Designing a minibinder against a bacterial HD domain-containing protein

The surface that the binder covers is a patch of helices and neighbouring loops, with charged side chains set among nonpolar ones. It belongs to our target, an HD domain-containing protein from bacteria, and the binder is a 94-residue miniprotein. Every structure and every effect on binding described here is predicted by computation rather than measured.

Target sequence: MMDRIIEEVKEILKEEMLFESTGHDYWHVLRVYNNALLLIKEESQTHQVNEDVIRLAALLHDIGDYKITGSETEEIEKPIAILNQLRVDKKIIEQVVQIIGEISFRKQKNKLSSIESQIVQDADRLDAIGAIGIARAFAYGGAKNREIWNPNDPPKKNMSKEEYINNKGNTINHFYEKLLLLKDQMNTKTAKKIAVRRHQFMEMFLQQFYAEWNGDR

Starting binder sequence: SEEEELEILLRILGDDEENRRFLRYLFLMLRLFDDEENFKKFLRRRIFMYFNDDDDDDFDEDDFDDIELSPAQEFVVQRLLDMFRRYQRRRRRQ

A model of the two together, with the target as the first chain:
Amino acid sequence: MMDRIIEEVKEILKEEMLFESTGHDYWHVLRVYNNALLLIKEESQTHQVNEDVIRLAALLHDIGDYKITGSETEEIEKPIAILNQLRVDKKIIEQVVQIIGEISFRKQKNKLSSIESQIVQDADRLDAIGAIGIARAFAYGGAKNREIWNPNDPPKKNMSKEEYINNKGNTINHFYEKLLLLKDQMNTKTAKKIAVRRHQFMEMFLQQFYAEWNGDR
Amino acid sequence: SEEEELEILLRILGDDEENRRFLRYLFLMLRLFDDEENFKKFLRRRIFMYFNDDDDDDFDEDDFDDIELSPAQEFVVQRLLDMFRRYQRRRRRQ
Repeated sequence: MMDRIIEEVKEILKEEMLFESTGHDYWHVLRVYNNALLLIKEESQTHQVNEDVIRLAALLHDIGDYKITGSETEEIEKPIAILNQLRVDKKIIEQVVQIIGEISFRKQKNKLSSIESQIVQDADRLDAIGAIGIARAFAYGGAKNREIWNPNDPPKKNMSKEEYINNKGNTINHFYEKLLLLKDQMNTKTAKKIAVRRHQFMEMFLQQFYAEWNGDR
Repeated sequence: SEEEELEILLRILGDDEENRRFLRYLFLMLRLFDDEENFKKFLRRRIFMYFNDDDDDDFDEDDFDDIELSPAQEFVVQRLLDMFRRYQRRRRRQ
């Protein structure tokens, strides 16, 4: 039953999100979903986790993204509409929307209340780092007309959410302002392990990047 | 109307984009619940978590029913419960 609903959700997402160029596309959602499946598998060995709610929340977390839709309410309304269309039980819809809402509508320091929310957030954050994370950062930067790097414009520390959103900077600075911090912000032990490897790859990338920038290698 | 309620609550909580998005989310959650006590528990927990920036793990999931909200936060909870009751009455007529 749930496996059929998952495949129908994927088909709906494919039609609505395919060909997005900012790194919030259908393929990003599938990678987050696959990250979530890995985290479920490993974390369920020591915790009880609600797999079905996590699977749905991972797939539906980006469908109504305000940065894409321009609508503040679509982040919640679209998941509700999709799950109602597929006749998902109302209690499951409530749980999925609570996870999405907890991740999307929180202050930066707020803790996540459940293992399910932690897994979904970790799954999403993992796709922001590593080789694919690097590619996504430059794709997004290009879409926003950011420079690749500007050595005269150093990374900014302790930005407010408004300053962070309005920061035009350069994409290399984004590594120091956010991406290189993510491994220490993972909630689950499994995500921390994966993030260390992806973080190390980004450090290797930067090392080579600076060498090429300077004409050294 | 919901827009009038939103502006009232924003005056109390502070009118910024983050709070506006949070309140709109709560208005949508209002429509998902059927039981007032469950909605009240959800509201108290969610509002507490949203405004509490303490990194310490001094709360337990089972303890959310006994949390103390500020007077402003209690006002927000009561306004949303009033909206919930009005929504439920309209829904029954249809």

Each candidate is the working design, meaning the best so far, with one mutation added. All mutations are in the binder.

Problem. Binder R93, in helix 5, has no lasting contact with the target. Is R93Q predicted to help or harm binding?

Solution. Neither, really. Glutamine also stays clear of the target, so the lost charge probably matters little. The working design is unchanged.

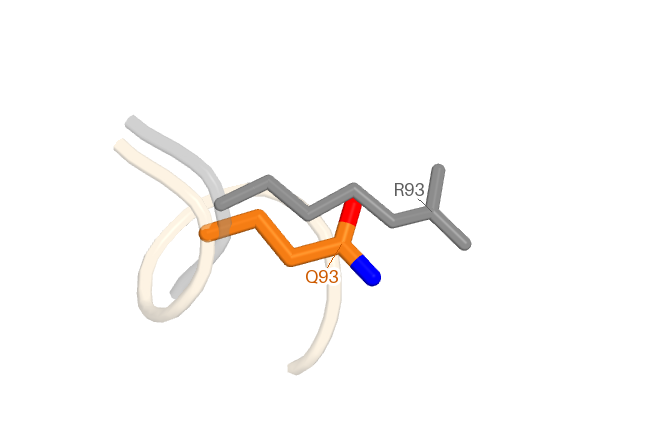
R93Q, with the old side chain in gray and the new one in orange; target residues, blue in these close-ups, are too distant to appear here. In every panel, a dashed line is a polar contact in that particular model; the text goes by what most predictions agree on, which may be fewer bonds.

Problem. Binder D34, in a loop, forms a salt bridge with target K90. Say we introduce D34N: should we expect a gain, a loss or no real change in binding?

Solution. A predicted loss, and the candidate cannot be placed reliably on the target. Asparagine has nearly the shape of aspartate but no charge, which suggests that the attraction to K90 matters. D34 stays.

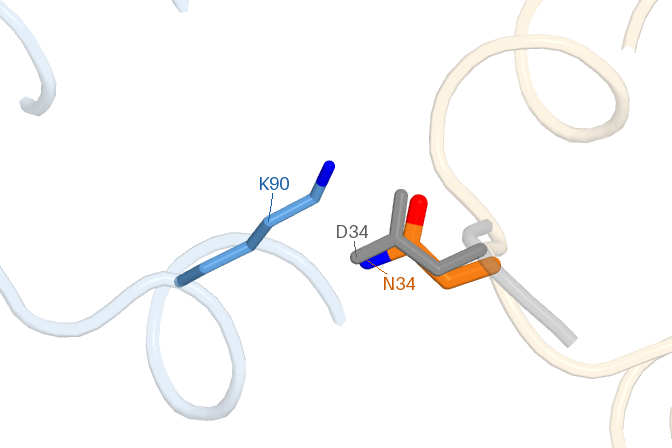
D34N beside target K90.

Problem. Binder R21, in helix 2, lies against target E72 and F105, forms a salt bridge with E75 and hydrogen-bonds to the backbone of S104. Does R21F raise, lower or preserve predicted binding?

Solution. It lowers it, leaving the binding arrangement uncertain. A phenyl ring might suit F105, but it can replace neither the salt bridge nor the hydrogen bond. The mutation is dropped.

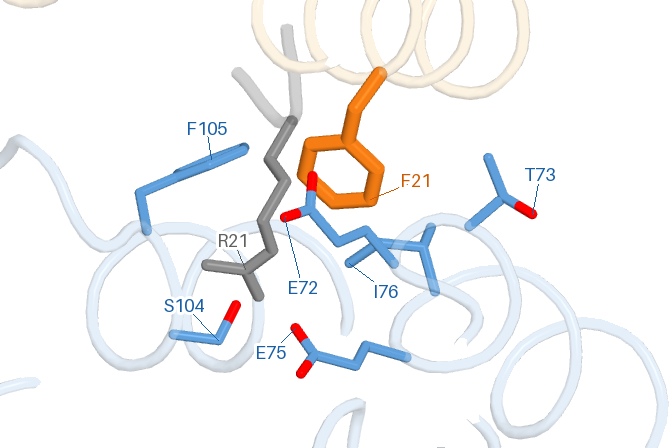
R21F among target E72, T73, E75, I76, S104 and F105.

Problem. R21N puts a small polar group in place of the same arginine, with its links to target E72, E75, S104 and F105. Does it help or harm modelled binding?

Solution. It harms it, again with no trustworthy placement. Asparagine can hydrogen-bond, but it is short and neutral. Taken together, the two substitutions suggest that this acidic spot favors a long, positive side chain, and R21 remains.

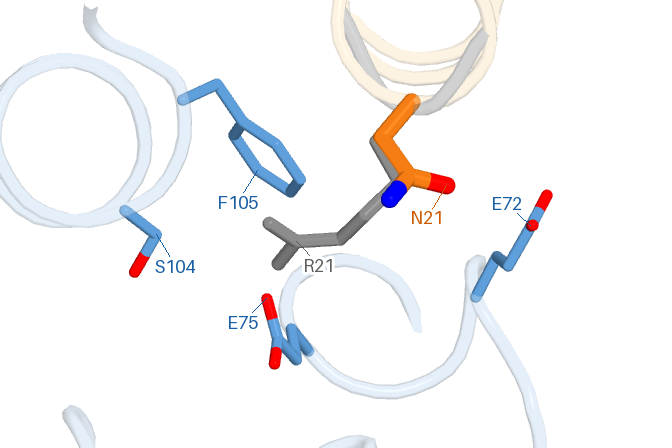
R21N laid onto the working design's pose, with target E72, E75, S104 and F105.

Problem. Binder Y50, in helix 3, rests on target R106 and K107, and has a backbone hydrogen bond with N110. With Y50F, is the prediction a gain, a loss or no real change?

Solution. No real change, though with some doubt, since the candidate's position on the target is unsettled. The tyrosine hydroxyl may contribute little, but there are no dependable contacts to confirm that. We keep the working design.

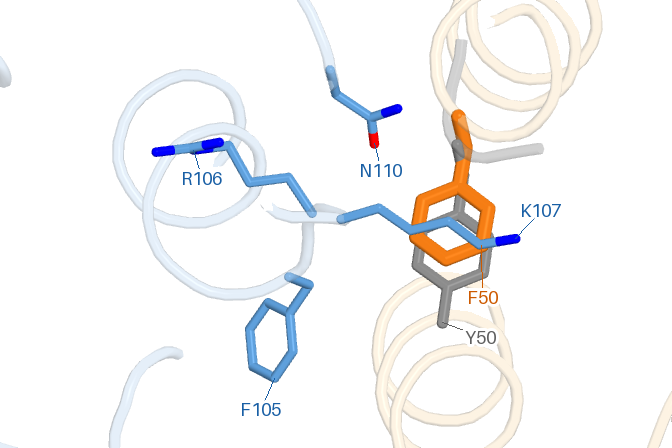
Y50F near target F105, R106, K107 and N110.

Problem. Binder R46, in helix 3, hydrogen-bonds to the backbone of target G101 and F105 and leans on E102. Is R46K expected to raise, lower or preserve binding?

Solution. It lowers predicted binding, and no clear docking arrangement emerges. Positive charge alone seems insufficient here. Lysine may pay the cost of tucking a charge into the interface without matching arginine's hydrogen bonds. It is not adopted.

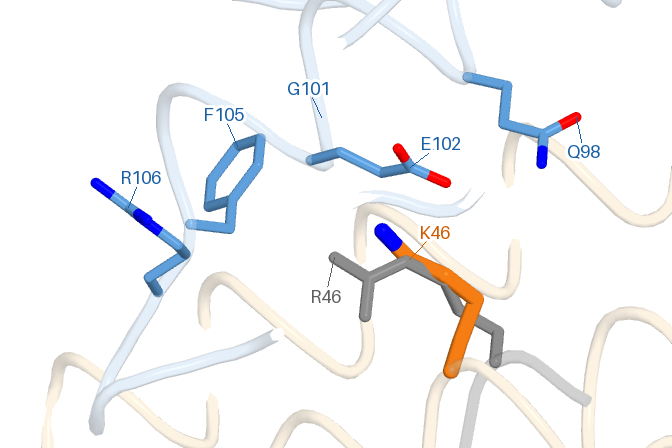
R46K with target Q98, G101, E102, F105 and R106.

Problem. Binder M49, in helix 3, touches target K111 and S113 and has a backbone hydrogen bond with N110. Does M49L help or harm computed binding?

Solution. Neither, really. Leucine keeps the bond to N110 but loses the packing, while binder R45 gains a hydrogen bond to the backbone of target S113. These changes may offset each other. M49 stays.

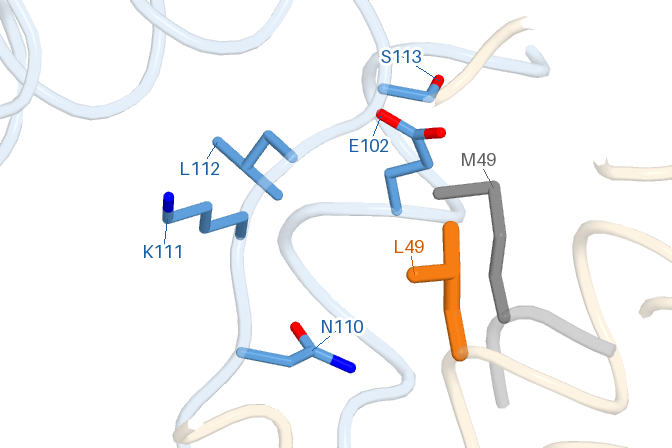
M49L with target E102, N110, K111, L112 and S113.

Problem. Binder F51, in helix 3, lies against target K107. Say we make F51V: gain, loss or no real change in predicted binding?

Solution. A loss, with too uncertain a fit to read new contacts. Valine may be too short to cover the lysine's hydrocarbon stem, and it is also less comfortable in a helix. F51 is retained.

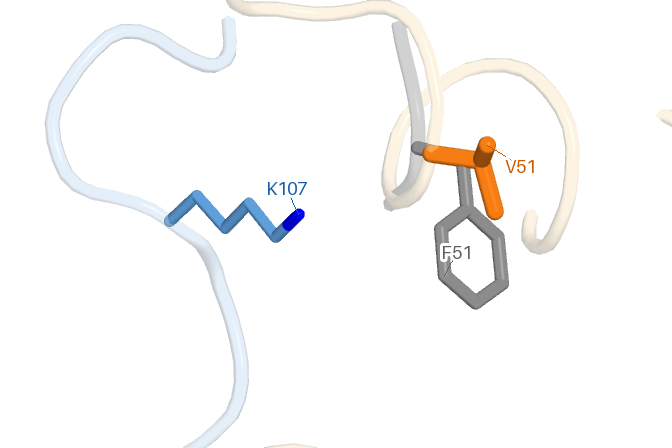
F51V beside target K107.

Problem. We return to binder R46, which touches target E102 and bonds to the backbone of G101 and F105. Does R46M raise, lower or preserve modelled binding?

Solution. It raises it, and this candidate becomes the working design. Methionine still rests on E102 but gives up the hydrogen bonds. Elsewhere, binder E17 no longer sits close to the like-charged target E72 and hydrogen-bonds to Y66, while binder R21 gains contact with Y66 and a hydrogen bond to S104. Binder L32 loses its backbone bond with target K90, and binder Y50 leaves R106.

Since lysine fares worse than arginine and methionine better, the site may prefer a flexible chain with no charge to bury. The shifts across the interface could also account for the gain.

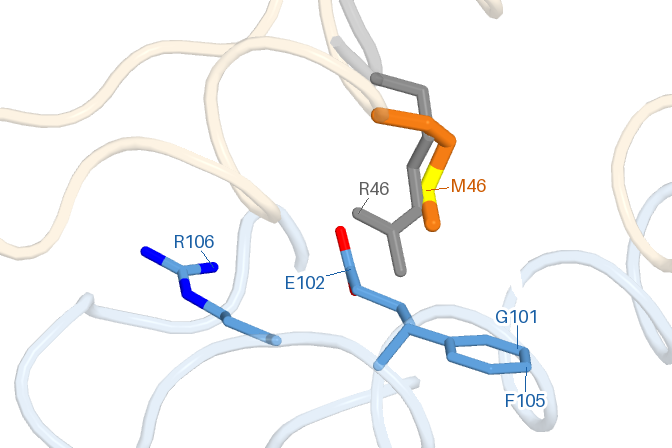
R46M with target G101, E102, F105 and R106.

Problem. In this working design, binder Y50 lies against target F105. Is Y50R predicted to help or harm binding?

Solution. It helps by a large margin and is carried forward. Arginine keeps the contact with F105 and adds a hydrogen bond to its backbone. New salt bridges join binder R20 to target E72 and binder D53 to target K107. Binder D54 settles against target N110, although binder R21 loses a hydrogen bond to S104.

Arginine probably suits this spot because it can lie along an aromatic ring while donating a hydrogen bond to a backbone carbonyl. Phenylalanine, tried on the starting design, has no such donor, and tyrosine's hydroxyl may be poorly placed for the job.

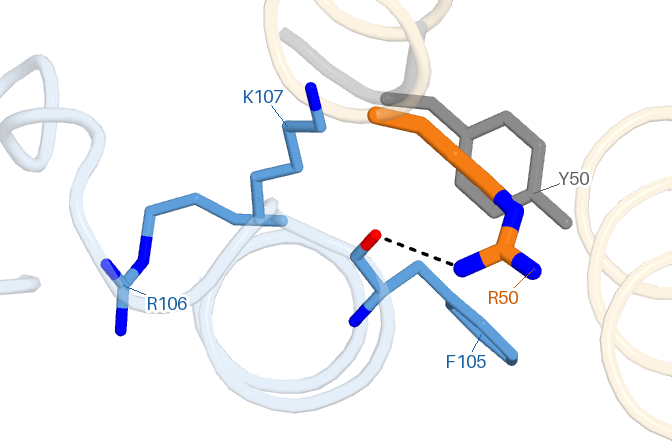
Y50R with target F105, R106 and K107.

Problem. Binder E61, in helix 4, only grazes target S113. If we introduce E61H, should we expect a gain, a loss or no real change?

Solution. No real change in predicted binding. Histidine makes no persistent contact, and so faint a touch was probably worth little. E61 stays.

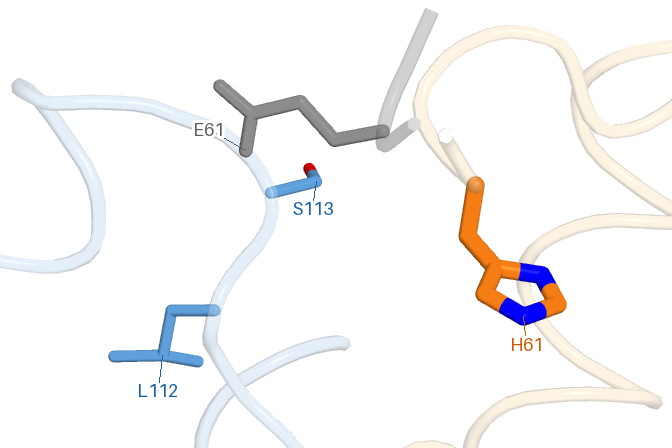
E61H near target L112 and S113.

Problem. Binder D55, in a loop, has no regular partner on the target. Does D55E raise, lower or preserve computed binding?

Solution. It preserves it. Glutamate carries the same charge a little farther out and still finds no stable partner, which likely explains the flat result. The working design stands.

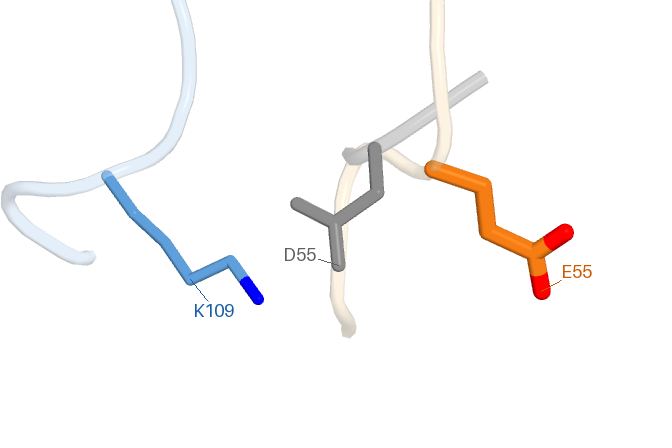
D55E near target K109.

Problem. Binder L28, in helix 2, sits against target I76 and E77. Does L28I help or harm predicted binding?

Solution. It helps, and joins the working design. Isoleucine keeps those contacts and also reaches target T73. Binder L32 regains its backbone bond with target K90 and nestles against that residue, but leaves I80. Binder Y25 and M29 lose their packing against target V97 and Q98, respectively. Leucine and isoleucine are equally large, so the likely cause is shape: branching nearer the backbone may seat helix 2 better.

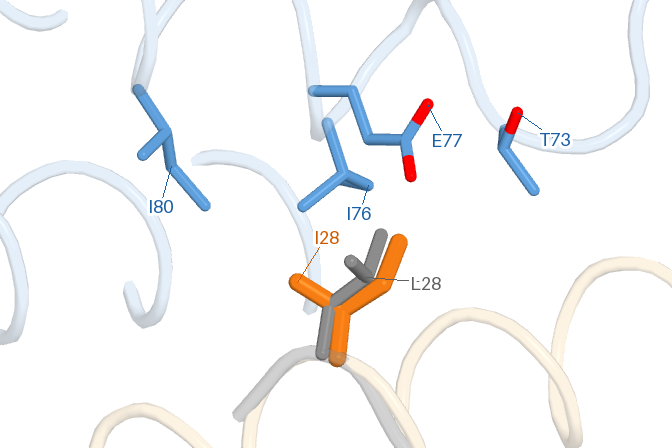
L28I with target T73, I76, E77 and I80.

Problem. Binder R93 still has no lasting target contact. Say we try R93Q on the present working design: gain, loss or no real change in modelled binding?

Solution. No real change. Glutamine again engages nothing, as we might expect outside the interface, and R93 remains.

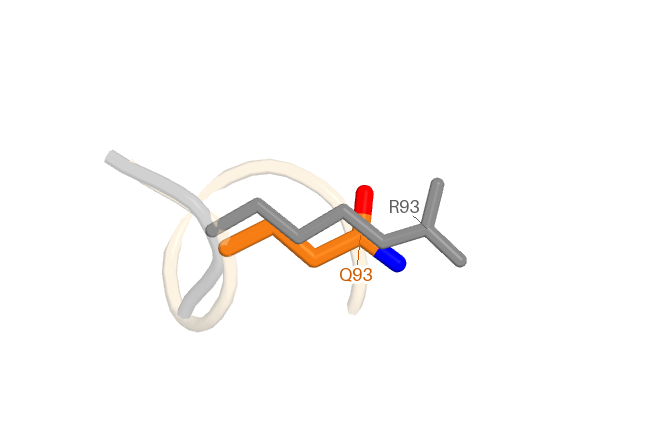
R93Q, with no target residue near enough to draw.

Problem. Binder F33, in a loop, rests on target E94. Is F33M predicted to raise, lower or preserve binding?

Solution. It preserves it. Methionine covers E94 too, and binder M29 recovers its contact with target Q98. An aromatic ring seems unnecessary here, but with no clear gain the mutation is left out.

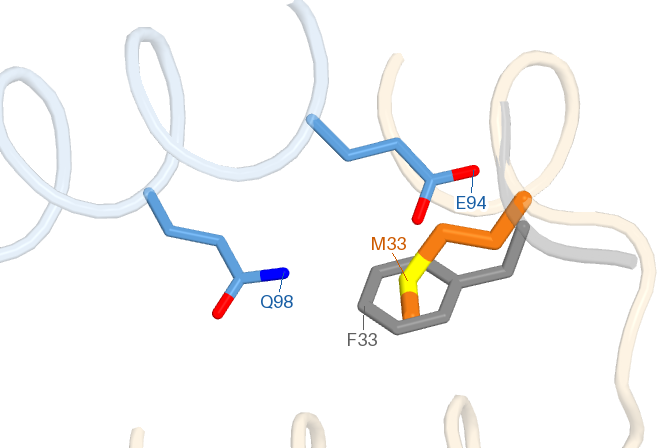
F33M with target E94 and Q98.

The best design overall carries R46M, Y50R and L28I. Its predicted binding is far better than that of the starting design, and its interface is modelled with confidence.

Final binder sequence: SEEEELEILLRILGDDEENRRFLRYLFIMLRLFDDEENFKKFLRRMIFMRFNDDDDDDFDEDDFDDIELSPAQEFVVQRLLDMFRRYQRRRRRQ

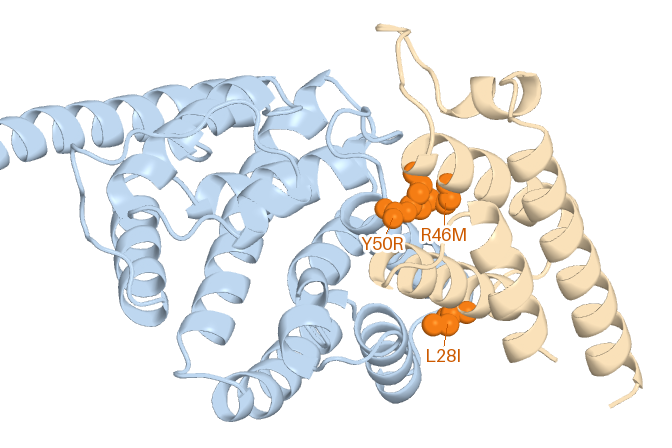
The final complex, with the target in pale blue, the binder in pale orange and the side chains that differ from the start as orange spheres.

What does this target want from a binder? Along binder helix 2, the predictions favor a long, positive side chain at position 21, facing target E72 and E75, and the final model adds salt bridges from R20 and R24 to E72. They favor isoleucine over leucine at 28, against target T73, I76 and E77, and a negative charge at loop position 34, opposite target K90.

Along helix 3, the predictions favor uncharged methionine at 46, against target E102, and above all arginine at 50, which both touches target F105 and bonds to its backbone. They also prefer phenylalanine to valine at 51, although that residue has no steady target contact in the final model.

The changes they advise against are a neutral residue like phenylalanine or asparagine at 21, asparagine at 34, lysine at 46 and valine at 51. The substitutions tried at binder positions 33, 49, 55, 61 and 93 make little difference to predicted binding.